A nanobody against a HicA-like toxin from Mycobacterium ostraviense

The surface this nanobody covered on the HicA-like toxin of Mycobacterium ostraviense took in one side of a helix, the neighbouring strands and the loops around them. All structures and outcomes here were computed rather than measured, with each effect resting on how favorable the predicted interface looked.

Target: MPKRTEVIKKIEDAAKNNGITFTFKRHGGNHDIYDLDGTMIPIERHRNLDPGYAEMVYKQCQGKLGRGWWR

Starting binder: QVQLVESVGGLVQPGDSLRLSCAASGPTFSKYLIAWFRQVPGKEREFVSHITPEGYTFYADSVEGRFTISRDSAKRTVYLQMNTLAPEDTAAYYCAARTDLSGDLLDPDGYDSWGQGTLVTVSS

The predicted pose of the binder on its target:
Amino acid sequence: MPKRTEVIKKIEDAAKNNGITFTFKRHGGNHDIYDLDGTMIPIERHRNLDPGYAEMVYKQCQGKLGRGWWR
Amino acid sequence: QVQLVESVGGLVQPGDSLRLSCAASGPTFSKYLIAWFRQVPGKEREFVSHITPEGYTFYADSVEGRFTISRDSAKRTVYLQMNTLAPEDTAAYYCAARTDLSGDLLDPDGYDSWGQGTLVTVSS
């Protein structure tokens, strides 16, 4: 199971490689909200993330990071 | 293309509960992310909650802990259970659907299909 920190790092590294920002925005209820170059990305705070959930998070990033960027 | 029909809303008292349903017609229900938005006249549509095809949920801060979204694939229906309703929850509630999960899922402009809306009034 992917760790939450690994998912966040993967997005962060890809954002850097694409010359865009990925920053923590705020705590939500059961999620933290990140800002990926103007796109809000909610990410659960669980230490380990379900692989299907992690993929859904990566898909939300496709508009900024490219189709299929996490593969 | 999916067509969406919300259940009849209602007039309720503060503290009451109400469950809305969003029935989808069409062959590909299992591919849609379904969201609820709400709108007070004169204001922009506000994100309430969504549920992904896989069942992952997210809630606006203002409703988290009080509202629960769920989906029933056999009935092709998404539900919004609204507990502990307050006058601030008074609005027209819309369900909306999208298949492309790219981008800001909280932004109404990303949704391709919309229900007609249903009024929920919480008396003061």

Numbering is sequential along each chain and follows no antibody scheme. At the start, the binder's CDR2 lay across the target's helix and strands, and CDR3 ran from the helix to the strand carrying the target's M40. The binder's framework contributed too: D61 formed a salt bridge with the target's R26, and E64 hydrogen-bonded to its G29 and N30.

1. For binding to the target, Y56R was predicted to be highly detrimental. The binder's Y56, in CDR2, had rested against the target's G52 and Y53 and hydrogen-bonded to D50 and the Y53 backbone. With arginine, no reliable complex emerged. Although arginine could in principle pair with D50, it probably could not replace a flat ring lying on the helix.

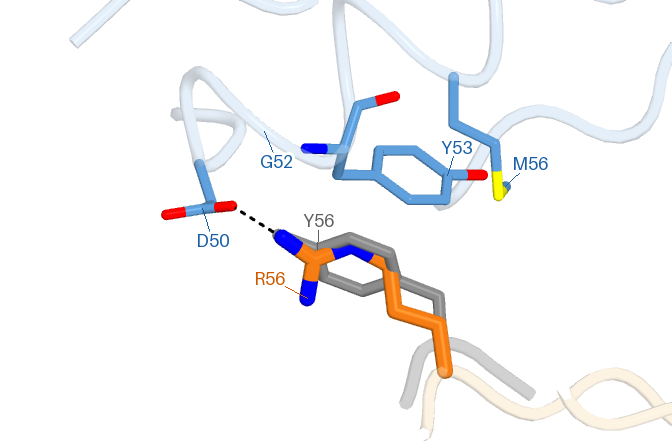
Y56R beside the target's D50, G52, Y53 and M56, with the old side chain gray, the new one orange and target residues blue. Dashes in these pictures mark polar contacts in a single prediction; only those that persist from model to model count as bonds in the text.

2. In predicted binding, S102D+L105P made the binder far inferior to the best design so far. In CDR3, S102 had leaned on the target's Q62, and L105 on its Q60; the variant had no dependable placement. Aspartate adds a charge and proline restricts the backbone, but their effects could not be separated.

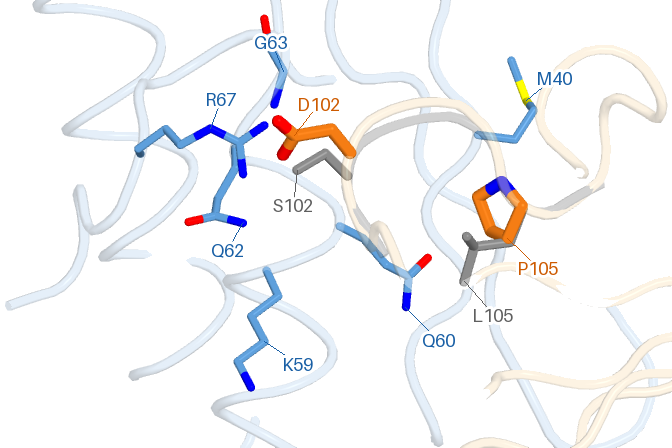
S102D+L105P, overlaid on the earlier pose, near the target's K59, Q60 and Q62.

3. The binder was altered by L105Y, and its predicted grip was greatly loosened. The leucine's contact with the target's Q60 gave way to an uncertain binding mode. A longer, rigid ring may not have fitted where the branched leucine sat.

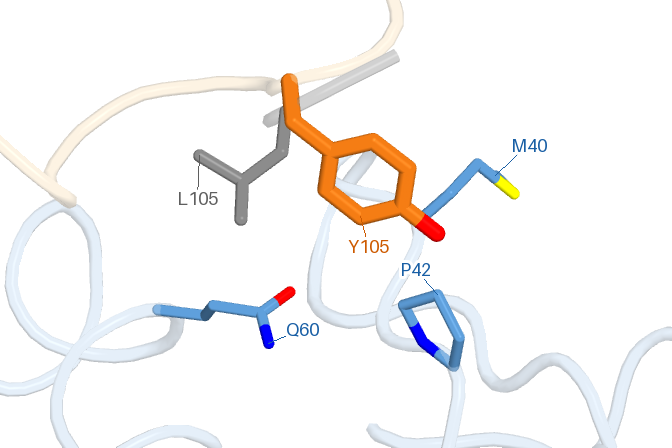
L105Y, overlaid on the earlier pose, with the target's M40, P42 and Q60.

4. Versus the best design so far, T52W+S102Q was predicted to bind worse. The binder's T52, in CDR2, had sat against M56 on the target's helix, and S102 against Q62. Both side chains grew, and the variant could not be placed with confidence. Crowding was plausible at either site.

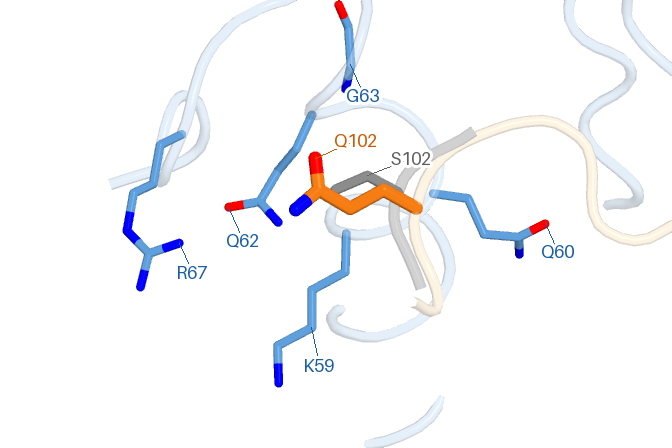
The S102Q mutation with the target's K59, Q60, Q62, G63 and R67.

5. For the D104M variant, the predicted affinity declined steeply. The binder's D104, in CDR3, had hydrogen-bonded to the backbone of the target's M40. Methionine is a poor hydrogen-bond partner, which probably explained why no convincing complex formed.

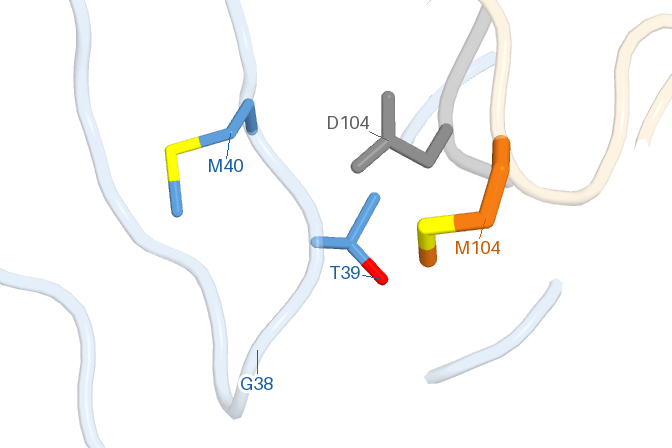
D104M, overlaid on the earlier pose, beside the target's G38, T39 and M40.

6. The Y56N variant was expected to bind far less strongly, and its position on the target was unresolved. Asparagine can form hydrogen bonds, but it presumably lacked the tyrosine's reach toward the target's D50 and its broad face against G52 and Y53.

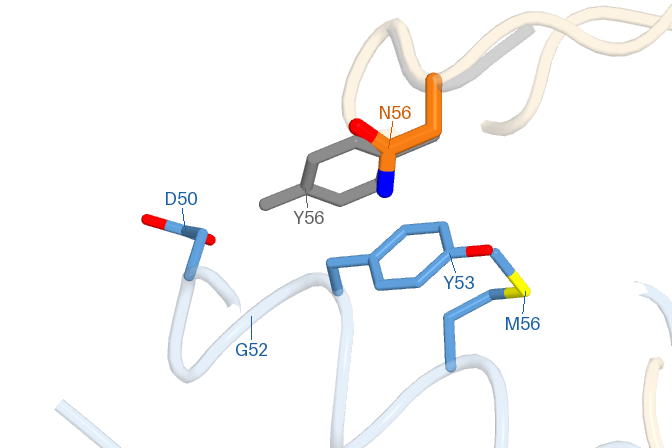
Y56N, overlaid on the earlier pose, with the target's D50, G52, Y53 and M56.

7. For binding, D104A was predicted to be very harmful. Alanine has no side-chain group to bond with the target's M40 backbone, and no trustworthy arrangement was found. Since alanine is small, the methionine result was unlikely to reflect bulk alone.

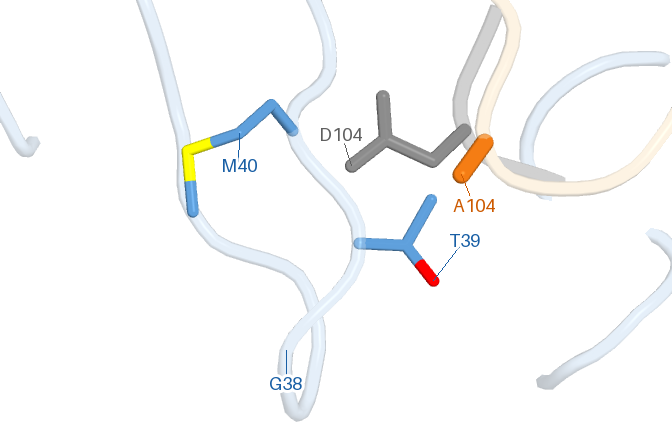
D104A, overlaid on the earlier pose, near the target's G38, T39 and M40.

8. L101N+L105S was predicted to leave the binder much weaker than the best design so far. These CDR3 leucines had lain against the target's K59 and Q60, respectively, whose side chains have nonpolar stems. With smaller polar residues, the docking became uncertain. Lost hydrophobic contact was a likely cause, though neither mutation could be singled out.

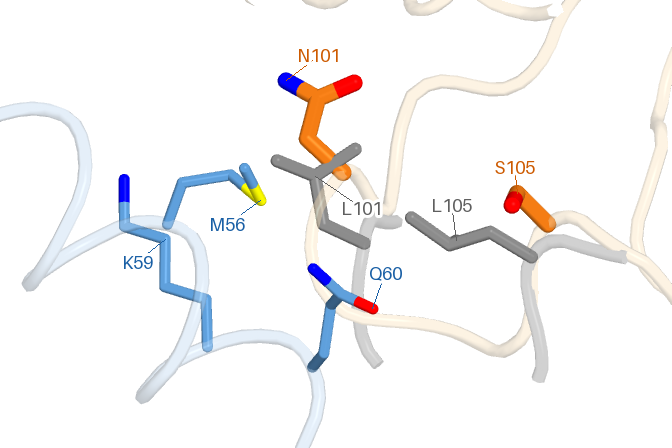
L101N+L105S, overlaid on the earlier pose, with the target's M56, K59 and Q60.

9. With D104L, the binder's modelled hold on the target was sharply loosened, and no clear binding mode remained. Leucine branches much as aspartate does but cannot hydrogen-bond to the target's M40 backbone, so similar shape was apparently insufficient.

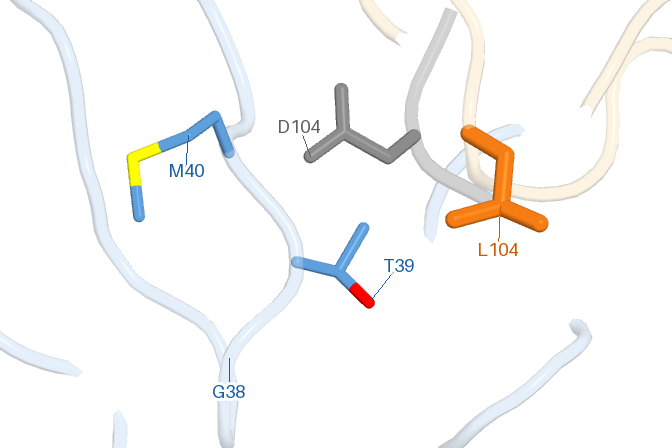
D104L, overlaid on the earlier pose, next to the target's G38, T39 and M40.

10. Versus the best design so far, D100S was expected to bind far worse. The binder's D100, in CDR3, had only grazed the target's R67, yet the serine variant found no settled position. So slight a contact did not explain the loss; the charge may have attracted R67 or helped shape CDR3.

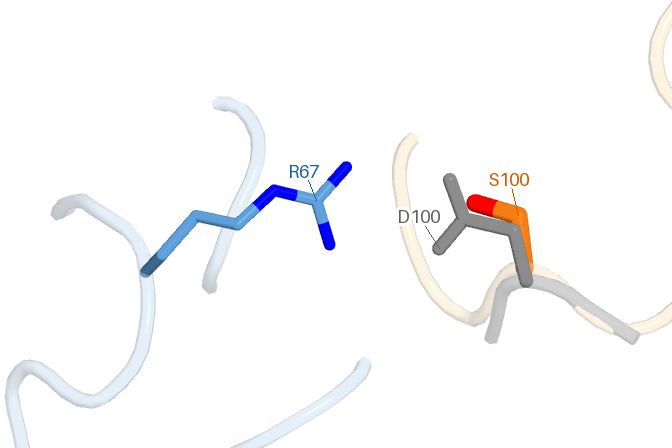
D100S, overlaid on the earlier pose, with the target's R67.

11. For the D104N variant, the computed affinity fell heavily, and the complex was again poorly defined. Asparagine keeps aspartate's size and can still hydrogen-bond, but it is uncharged. Together with methionine, alanine and leucine, it suggested that the carboxylate itself mattered, perhaps as a stronger acceptor for the target's M40 backbone.

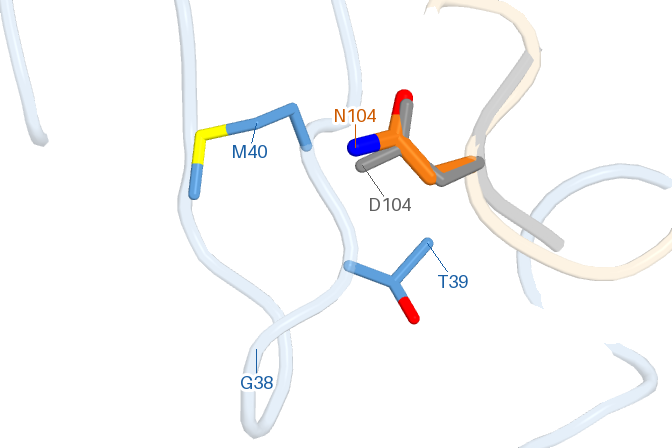
D104N, overlaid on the earlier pose, with the target's G38, T39 and M40.

12. The S102T variant was predicted to bind more strongly. Threonine kept the serine's contact with the target's Q62 and added a hydrogen bond to it. The extra methyl group may have held the hydroxyl in a suitable orientation. The mutation was carried forward.

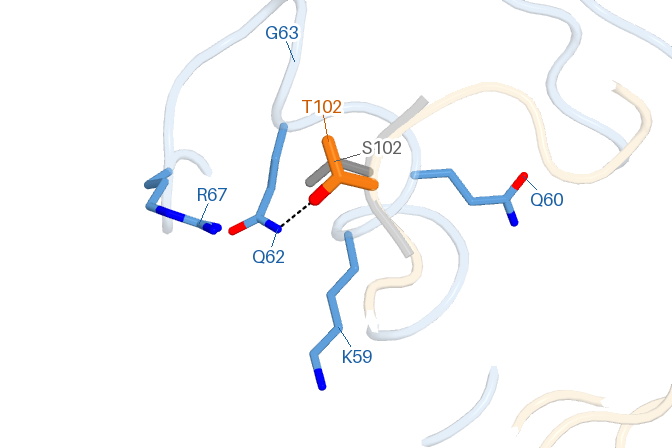
S102T among the target's K59, Q60, Q62, G63 and R67.

13. On this new background, Y56T was predicted to be severely detrimental to binding and gave no credible complex. Threonine has a hydroxyl, but on a side chain probably too short to reach the target's D50 or cover G52 and Y53. Like arginine and asparagine, it lacks the aromatic ring.

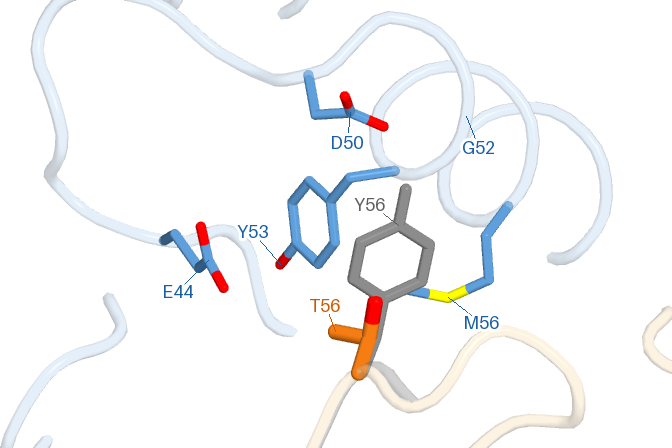
Y56T, overlaid on the earlier pose, near the target's D50, G52, Y53 and M56.

14. In modelled binding, T52S made the binder superior to the best design so far. Threonine had pressed against the target's M56, whereas serine only brushed it, so added contact did not explain the gain. Removing the methyl group may have let CDR2 settle more comfortably. The mutation was kept alongside S102T.

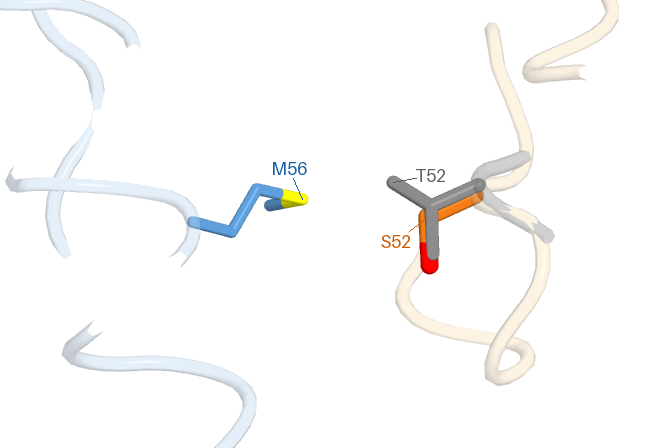
T52S beside the target's M56.

15. The binder was altered by G103P, and its predicted grip weakened drastically. In CDR3, G103 had made a backbone-to-backbone hydrogen bond with the target's Q60; the proline variant could not be docked reliably. Proline lacks a backbone NH and adds a constraining ring, either of which could have disrupted this close approach.

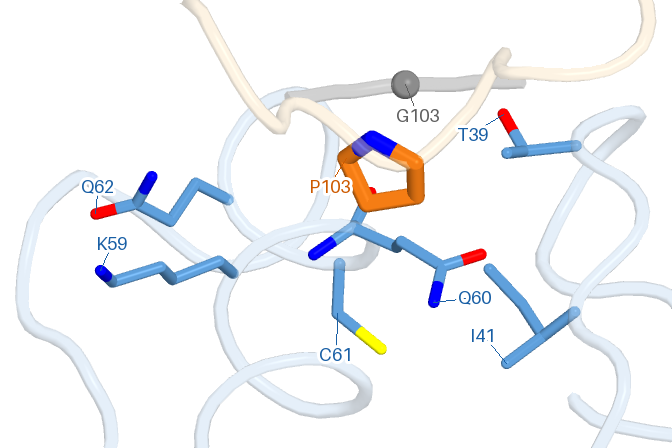
G103P, overlaid on the earlier pose, with the target's T39, I41, K59, Q60, C61 and Q62.

16. Against the best design so far, G103Y was predicted to bind much worse, with its placement left in doubt. Tyrosine retains the backbone NH, so that group alone was not enough. The approach to the target's Q60 probably needed glycine's small size or its freedom of backbone conformation.

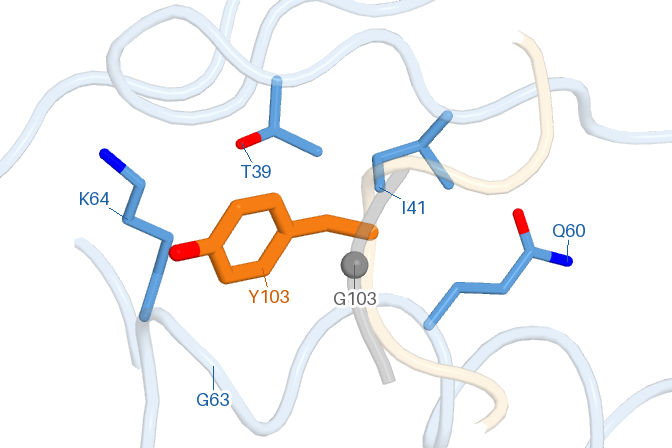
G103Y with the target's T39, I41, Q60, G63 and K64.

17. For the T57F+T99S variant, the predicted affinity improved. Binder position 57, in CDR2, only skimmed the target's H31 before and after, and position 99, in CDR3, had no consistent target contact in either form. The contacts therefore did not explain the gain, and neither mutation could be credited alone. Both were kept.

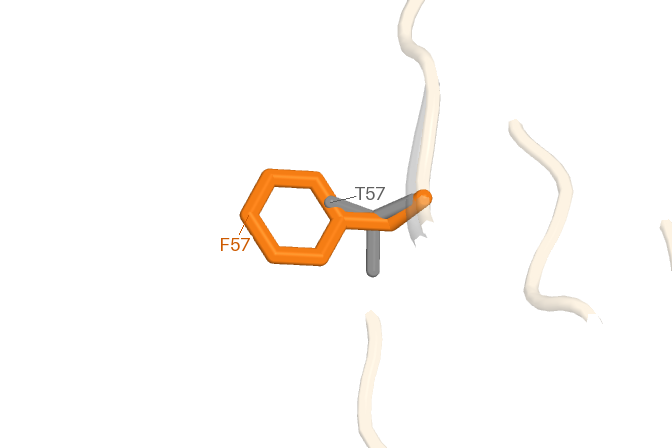
Close-up of T57F, with no target residue near enough to be drawn.

The best design overall carried T52S+T57F+T99S+S102T. It was predicted to bind far better than the starting nanobody, with a confidently modelled interface.

Final binder: QVQLVESVGGLVQPGDSLRLSCAASGPTFSKYLIAWFRQVPGKEREFVSHISPEGYFFYADSVEGRFTISRDSAKRTVYLQMNTLAPEDTAAYYCAARSDLTGDLLDPDGYDSWGQGTLVTVSS

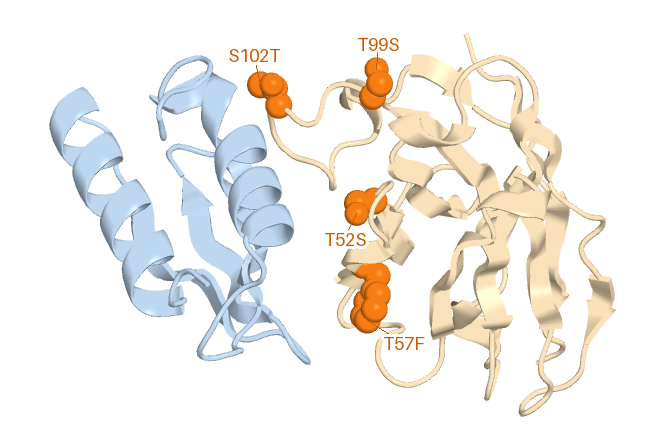
The final complex, with the target pale blue, the binder pale orange and the side chains that differ from the start as orange spheres.

Against this target, the predictions favored keeping the binder's tyrosine at 56, which bonded to the target's D50 and Y53 and in the final model also lay against M56. In CDR3, they favored glycine at 103 for the backbone bond with Q60, aspartate at 104 for the M40 backbone, leucine at 105 against Q60, and aspartate at 100, which ended in a salt bridge with R67. The binder's F58 lay on the target's H31, I33 and P42, while its D61 and E64 held R26 and the G29 and N30 loop, though these three positions were never varied.

The predicted gains came from small hydroxyl residues, threonine at binder position 102 facing the target's Q62 and serine at 52 beside its M56, and from T57F+T99S as a pair. The predictions argued against trading the ring at 56 for a polar or charged side chain, removing the charge at 100 or 104, and placing proline or a bulky residue at 103 or tyrosine at 105.